The target is an ERAP1-like C-terminal domain-containing protein from Halocaridina rubra: MNVYTSQRYMLDLIIPLYESTASQESYDNVQQQQLNTLATAWACGLGYDDCIEMAVNLYAKWMKDPDDISIINPNIKKTVYCTAIAEGGGKDWEFAWSKYLEAESSFERGKLLEAMGCTRNTEILHRYLEKAFTKGSRIKQMDALVVFYSVAKNVVGRDVAWNFLRQNGRSIYEQ

The starting binder is a nanobody, numbered sequentially rather than by an antibody scheme: QVQLVESGGGLVQPGRSLRLSCAASGYSISGFRAAWYRQAPGKQRELVASITKSGLTNYADSVKGRFTISRDNGKNTVYLQMNSLKPEDTAVYYCNVGYYLYWGQGTQVTVSS

In silico complex, binder last:
Amino acid sequence: MNVYTSQRYMLDLIIPLYESTASQESYDNVQQQQLNTLATAWACGLGYDDCIEMAVNLYAKWMKDPDDISIINPNIKKTVYCTAIAEGGGKDWEFAWSKYLEAESSFERGKLLEAMGCTRNTEILHRYLEKAFTKGSRIKQMDALVVFYSVAKNVVGRDVAWNFLRQNGRSIYEQ
Amino acid sequence: QVQLVESGGGLVQPGRSLRLSCAASGYSISGFRAAWYRQAPGKQRELVASITKSGLTNYADSVKGRFTISRDNGKNTVYLQMNSLKPEDTAVYYCNVGYYLYWGQGTQVTVSS
């Protein structure tokens, strides 16, 4: 079976599903909410422009009104954070960092921690890894692997993570 | 099956220009983010430029003001205009659509006296 044929087939299913669920204000049906979550994650993750632009716009609104927790629906927060940071620059990353430091919920901290690994700026990714593996950092030792995996699965982050591991392997092991 | 074919690379002198093209076949890329990456020998792959259908663009700091990404959805093609080329721009340039979905084979750009 050709990988490209399977990817095309998946896109033909996901795009209509994303479009049909994206405009809903509320979900009376758990299955429908789960479908929107899935379709949004796949559509944005595969680089569908309508999804990317939605995520970038919602994140920008949140940056302008940081205390309004209603701007981004909870079920798509993970995808919106990652996508906006992937398409953004240093200011988008630093906003996520500030929100990570403020977050009281472990679920919200986890979403932000993963999303900060989505930046396409390799200098930021390197510094993020350093933050995660520095003693006394604001990132807990148990969460350092989340940072590493988030960077490693990033399209530009695999080599950054590999080089970091090569250069710092003893230090990582001791932590 | 989807194919991305890059063209327009070559050997040029510093200060000159090249225009890279990435022609897609087998699927319309008009709804998807497109990007150019590059990789020099011994270095990590880096994002050069990206573009969405509405024109949201991102550029690496090292190429800002010199390179312009564009797309022609009617031709199912993505372009990279590279002006004021420097030796440090020497690399294999890869076209990418949909973050991980499709990659071209790469085209060599060499900037040398």

The site is largely helical. It includes the target's hydrophobic Leu11, Ile15 and Leu46, a loop at Gly47 and Tyr48, the acidic Asp49, Asp50, Glu53 and Glu87, the basic Arg120, and a patch at Val155 and Val156. All structures and binding verdicts here come from computed predictions, not measurements. Each design mutates the working design, the best nanobody so far, and is compared with it.

Tyr99Gly removes a CDR3 ring that lies against the target's Gly47, Ile52, Glu87 and Arg120 and hydrogen-bonds to Glu87. For predicted binding, is this an upgrade or a downgrade? A large downgrade. No reliable complex emerges, suggesting that the starting nanobody depends on the tyrosine's support.

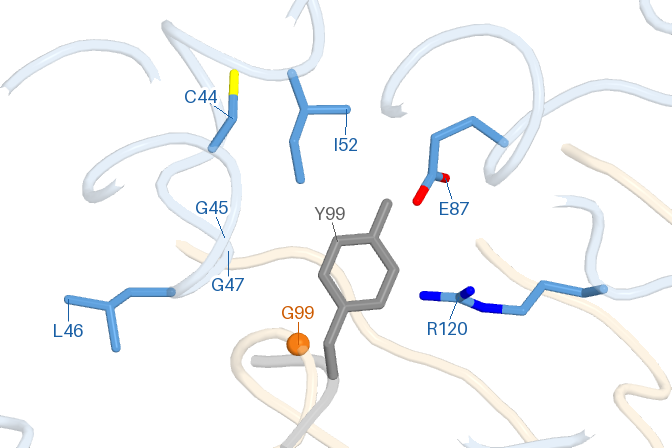
Tyr99Gly near the target's Gly47, Ile52, Glu87 and Arg120, with the old side chain gray, the new residue orange and the target blue. Each close-up shows one of several predicted models, with close polar atoms joined by dashes; the discussion ignores those that don't recur across predictions.

Gly55Ser and Asn58Gln both fall in CDR2, where Gly55 has no lasting target contact and Asn58 grazes the target's Ala86, Glu87 and Gly88. Would you keep this design or drop it? Keep it; predicted binding improves, and it becomes the working design. Ser55 makes no steady contact, while Gln58 rests against Glu87. Glutamine's longer reach may help, though neither mutation is tested alone.

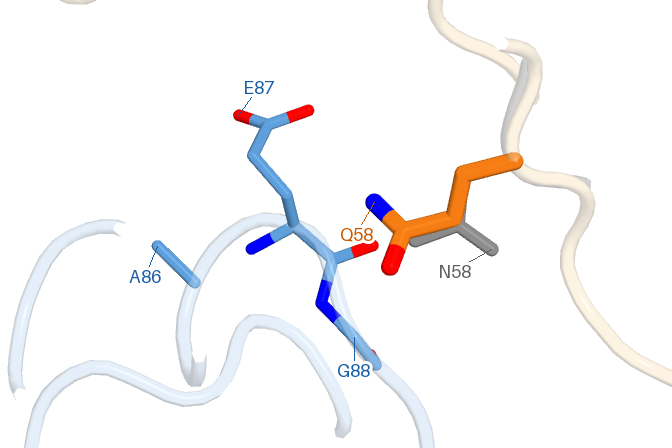
Asn58Gln beside the target's Ala86, Glu87 and Gly88.

Gly31Leu, Phe32Leu, Thr52Ser and Leu101Asp span all three CDRs. Gly31 and Phe32 bond through their backbones to the target's Asp49, and the Phe32 ring contacts its Leu11, Ile15, Gly47 and Tyr48. Thr52 hydrogen-bonds to the target's Glu53, and Leu101 meets its Gln7, Leu11 and Leu46. Is this a poorer predicted binder than the working design? Yes, far poorer, with no trustworthy pose. Losing the ring or putting a charge against leucines could each be responsible.

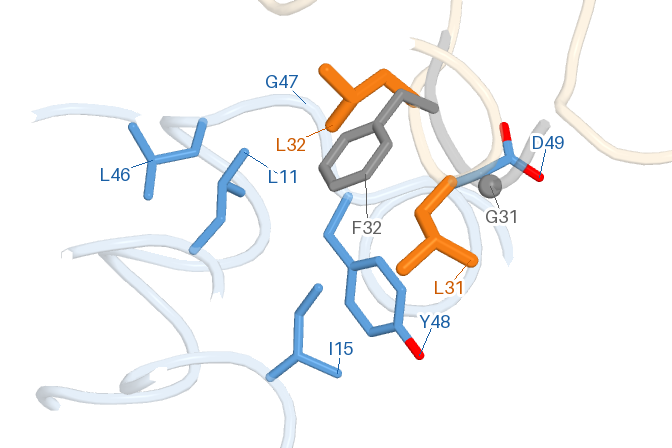
Phe32Leu and Gly31Leu near the target's Leu11, Ile15, Tyr48 and Asp49.

Leu56Ile reshapes a CDR2 side chain that touches the target's Val56. If you were ordering this design, should you expect better or worse binding? Worse; predicted binding drops. Ile56 contacts the target's Glu53 instead. The binder's Gln58 gains a backbone partner in the target's Gly88, but its Leu101 and Tyr102 lose the target's Leu46 and Tyr4. Branching nearer the backbone probably makes Val56 harder to reach.

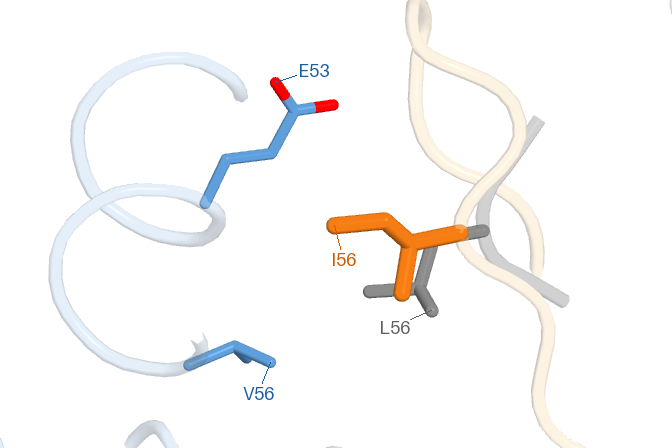
Leu56Ile beside the target's Glu53 and Val56.

Arg33His, Ser54Asn, Leu56Trp and Tyr99Ala come together. Arg33 in CDR1 forms a salt bridge with the target's Glu87, Ser54 hydrogen-bonds to its Glu53, Leu56 touches its Val56, and Tyr99 lies over its Gly47 and Ile52. Would skipping this design mean missing a better predicted binder? No; predicted binding declines sharply, and no credible pose is found. Arg33 and Tyr99 both engage Glu87, so replacing both may be costly, but the blame cannot be divided.

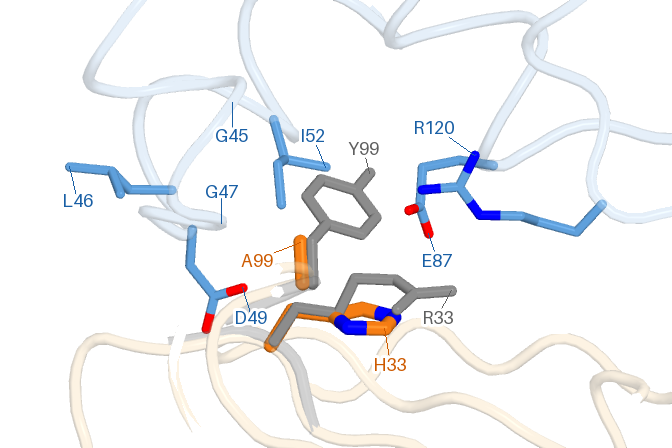
Tyr99Ala and Arg33His laid onto the earlier pose, near the target's Gly47, Ile52, Glu87 and Arg120.

Phe32Asp replaces the CDR1 ring nestled among the target's Leu11, Ile15 and Tyr48. Does the prediction show an upgrade or a downgrade? A large downgrade, with no dependable pose. Aspartate likely cannot cover this greasy surface, and it would bring negative charge close to the target's Asp49.

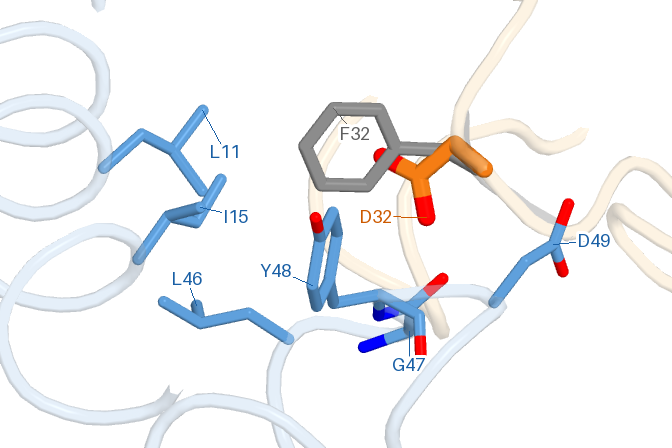
Phe32Asp laid onto the earlier pose, near the target's Leu11, Ile15, Tyr48 and Asp49.

Ala34Thr alters a CDR1 residue with no steady target contact. Is this one to keep or drop? Keep it; predicted binding improves, making this the working design. Thr34 also stays clear of the target, so contacts do not explain the gain. It might steady the neighboring loop.

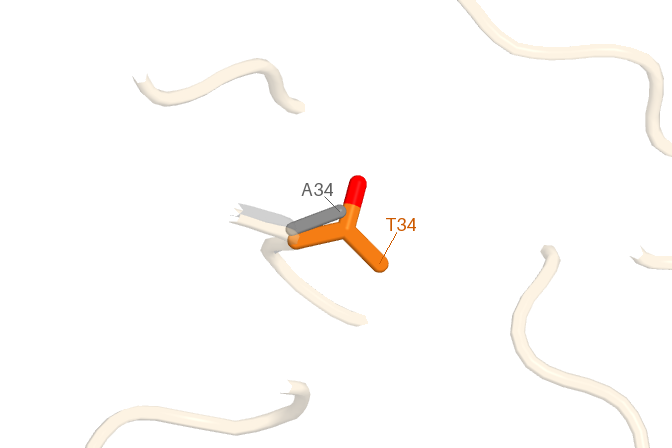
Ala34Thr, with no target residue close enough to be drawn.

Ser30Thr, Phe32Tyr, Tyr99Lys and Leu101Ile alter CDR1 and CDR3. Ser30 brushes the target's Asp49, Phe32 and Leu101 both contact its Leu11, and Tyr99 reaches its Glu87 and Arg120. Is binding predicted to be poorer than the working design's? Yes, much poorer, and the nanobody finds no reliable placement. A lysine near the target's Arg120 or a hydroxyl among hydrophobic residues could be unwelcome, but neither is isolated.

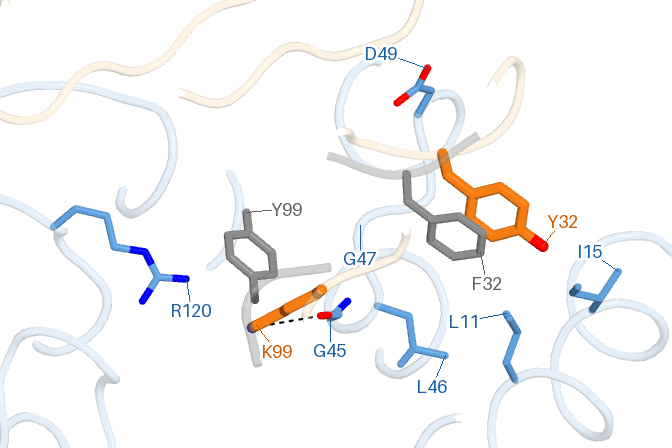
Tyr99Lys and Phe32Tyr near the target's Leu11, Ile15, Gly47 and Arg120.

Ser54Asn, Thr57Ile, Gln58Asn and Tyr99Gly arrive together. Ser54 hydrogen-bonds to the target's Glu53, Thr57 has no steady contact, Gln58 bonds to the backbone of the target's Ala86 and Glu87, and Tyr99 also bonds to Glu87. Before ordering, would you expect better or worse binding? Better; predicted binding improves, and all four mutations enter the working design.

Asn54 and Ile57 make no steady contacts, Asn58 holds the target's Glu87 backbone, and Gly99 bonds backbone to backbone with its Leu46. The binder's Tyr27, Ser28 and Phe32 gain the target's Gln7, while its Gly26 and Thr52 release the target's Arg8 and Glu53. Tyr99Gly alone was heavily penalized in the starting nanobody, so its effect seems to depend on the surrounding sequence, which here may allow a closer backbone approach. No single mutation can claim the gain.

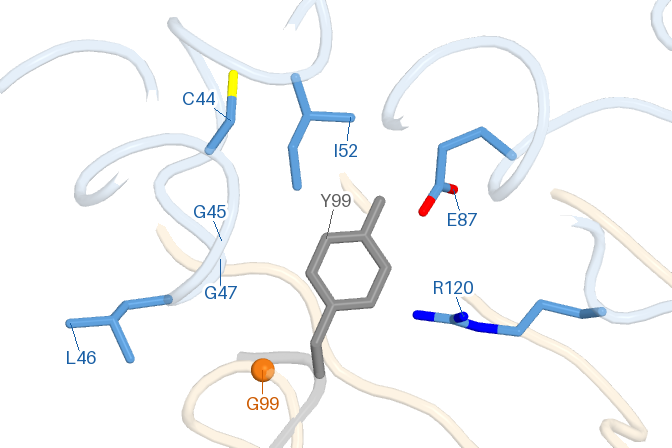
Tyr99Gly near the target's Leu46, Gly47, Glu87 and Arg120.

Gly98Met adds a long side chain where CDR3 just brushes the target's Leu46. Would leaving it out mean missing a better predicted binder? No; predicted binding falls steeply. Met98 reaches the target's Leu11, but the pose shifts. The binder's Val2 picks up the target's Tyr4, while its Tyr27, Ser28 and Phe32 lose Gln7. The added bulk seems to displace the nanobody.

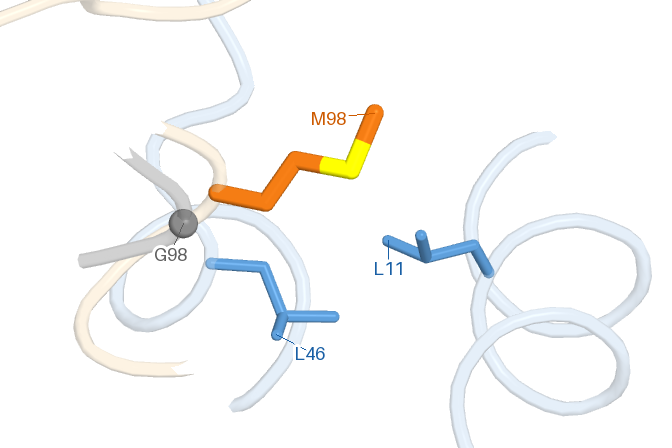
Gly98Met beside the target's Leu11 and Leu46.

Gly26Gln changes a CDR1 residue that lightly touches the target's Ser6. Is it a predicted upgrade or downgrade? A downgrade. Gln26 finds no steady partner, and although the binder's Gln44 gains the target's Thr122, its Phe32 loses Gln7. Glycine may permit a loop shape that glutamine disfavors.

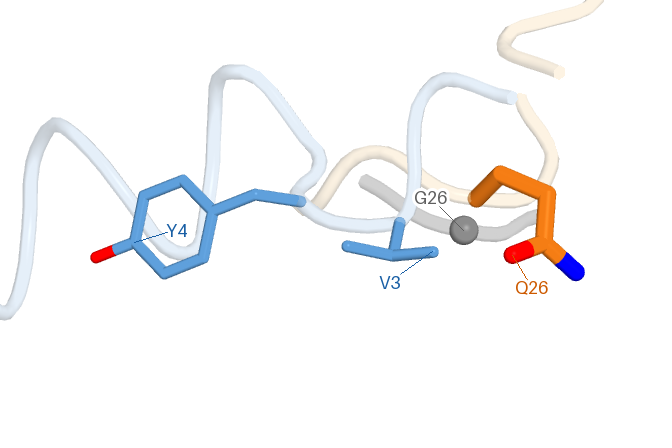
Gly26Gln near the target's Val3 and Tyr4.

Ser55Phe, Leu56Ile, Gly98Ala and Gly99His are combined. Ser55 skims the target's Glu53, Leu56 contacts its Val56, and both glycines sit by its Leu46, with Gly99 bonded to the backbone. Would you keep or drop this design? Drop it; predicted binding suffers badly, and no convincing complex forms. Leu56Ile was already unfavorable alone, and new side chains in CDR3 may add crowding.

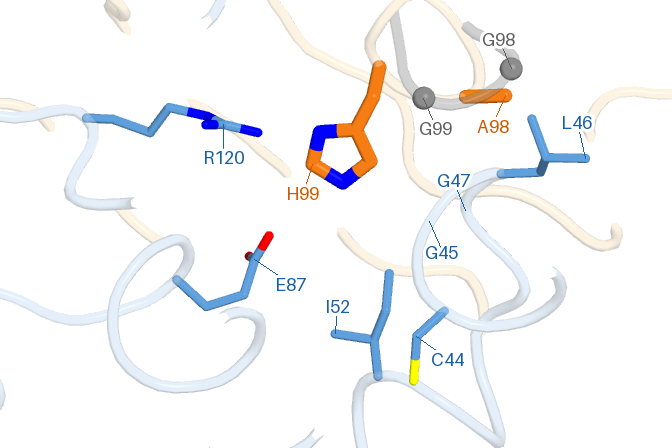
Gly99His and Gly98Ala laid onto the earlier pose, near the target's Gly45, Leu46 and Gly47.

Arg33Gln neutralizes a CDR1 residue that forms a salt bridge with the target's Glu87 but also sits close to its positive Arg120. Is the result a poorer predicted binder? No, a better one, and it becomes the working design. Gln33 hydrogen-bonds to Glu87 and preserves the backbone bonds to the target's Gly47 and Asp49, while the binder's Ser50 gains a hydrogen bond to Arg120. Relief from repulsion probably outweighs the lost salt bridge.

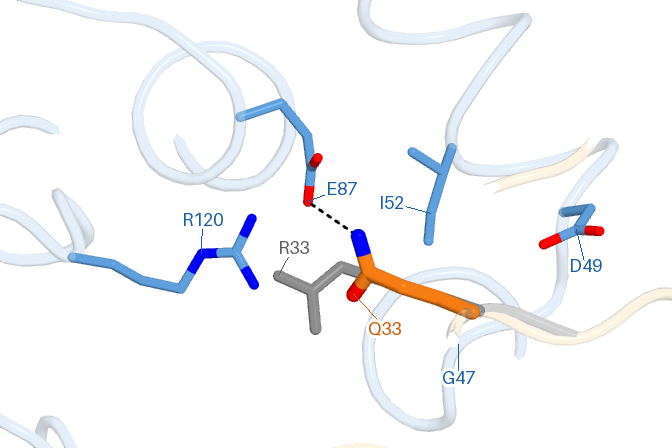
Arg33Gln among the target's Gly47, Asp49, Ile52, Glu87 and Arg120.

Phe32Lys replaces a ring that now contacts the target's Gln7, Met10, Leu11, Ile15, Gly47 and Tyr48. If you ordered it, should you expect better or worse binding? Far worse, by prediction, with no reliable pose. Since aspartate also fares badly here, the likely trouble is trading a hydrophobic ring for a charge of either sign.

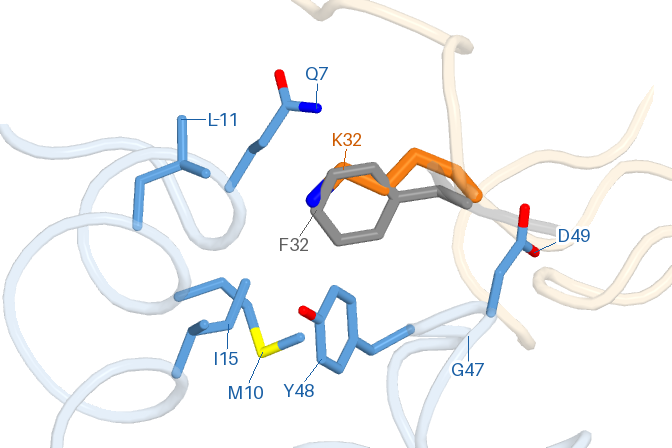
Phe32Lys laid onto the earlier pose, near the target's Met10, Leu11, Ile15 and Tyr48.

Ser30Val, Lys53Arg, Gly99Ala and Tyr100Asn touch every CDR. Ser30 has no steady contact, Lys53 forms a salt bridge with the target's Asp50, Gly99 now only skims its Gly45 through Gly47, and Tyr100 leans on its Val155. Would passing over this design mean missing a better predicted binder? No; predicted binding declines greatly. Val30 stays free, Arg53 keeps the salt bridge, Ala99 makes only glancing contact, and Asn100 still meets Val155. The binder regains contacts with the target's Arg8 and Glu53 but loses those from CDR1 to Gln7. That loss may matter, though the responsible mutation is unclear.

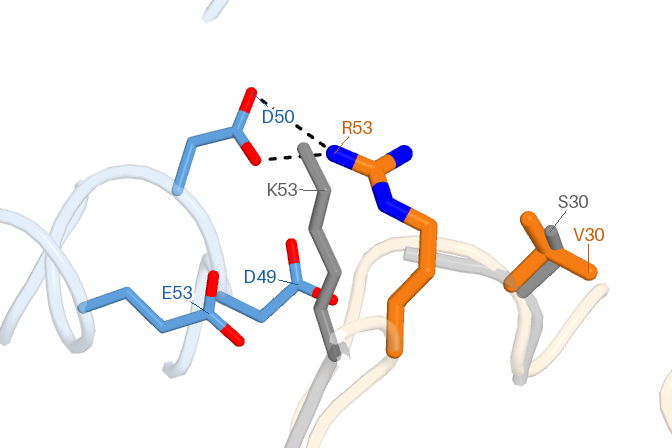
Lys53Arg and Ser30Val near the target's Asp49, Asp50 and Glu53.

Asn58Asp changes the CDR2 amide that hydrogen-bonds to the backbone of the target's Glu87. Is this an upgrade or a downgrade in predicted binding? A large downgrade, with no trustworthy pose. Unlike asparagine or glutamine, aspartate's side chain cannot donate a hydrogen bond, and Glu87 probably repels its charge.

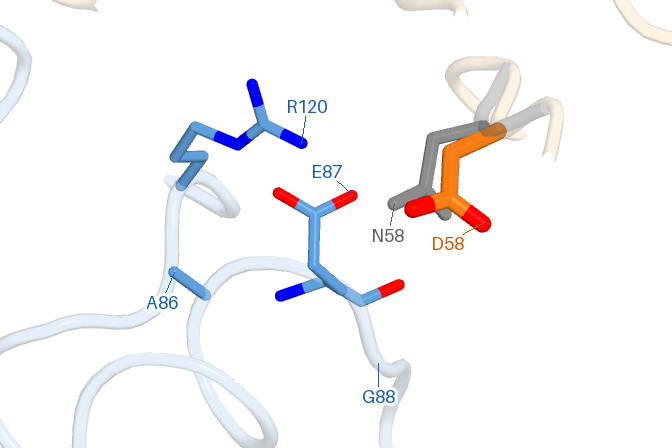
Asn58Asp laid onto the earlier pose, near the target's Ala86, Glu87, Gly88 and Arg120.

The best design overall carries Arg33Gln, Ala34Thr, Ser54Asn, Gly55Ser, Thr57Ile and Tyr99Gly, with position 58 back at asparagine. It has a confidently modelled interface and is predicted to bind far better than the start: QVQLVESGGGLVQPGRSLRLSCAASGYSISGFQTAWYRQAPGKQRELVASITKNSLINYADSVKGRFTISRDNGKNTVYLQMNSLKPEDTAVYYCNVGGYLYWGQGTQVTVSS

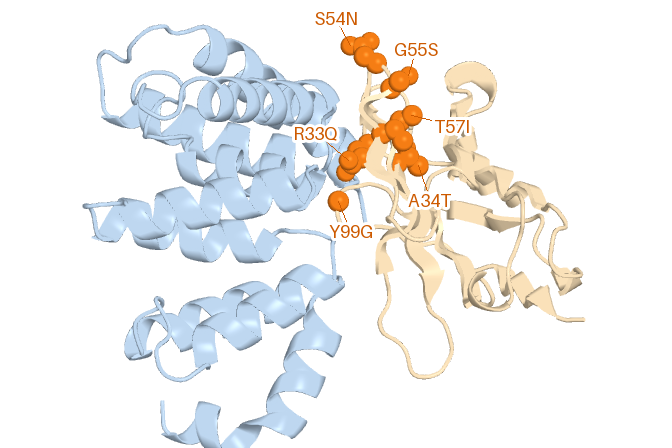
The final complex, with the target pale blue, the binder pale orange and side chains that differ from the start as orange spheres.

The predictions favor a binder that sets Phe32 against the target's Leu11, Ile15 and Tyr48 and pairs the backbone of its positions 31 to 33 with the target's Gly47 and Asp49. They favor neutral amides at binder positions 33 and 58, facing the target's Glu87, and leucine at 56, against its Val56. Glycine suits binder positions 26 and 98, and also 99 in the final sequence context. The modelled interface further uses the binder's Lys53 and Arg71 against the target's Asp50 and Asp49, its Leu101 against Leu46, and its Tyr37, Tyr100 and Trp103 against Val155 and Val156, though none of these is tested alone. The predictions argue against charge at binder position 32, positive charge at 33, an acid at 58, bulk at 98, and changes that pull CDR1 away from the target's Gln7.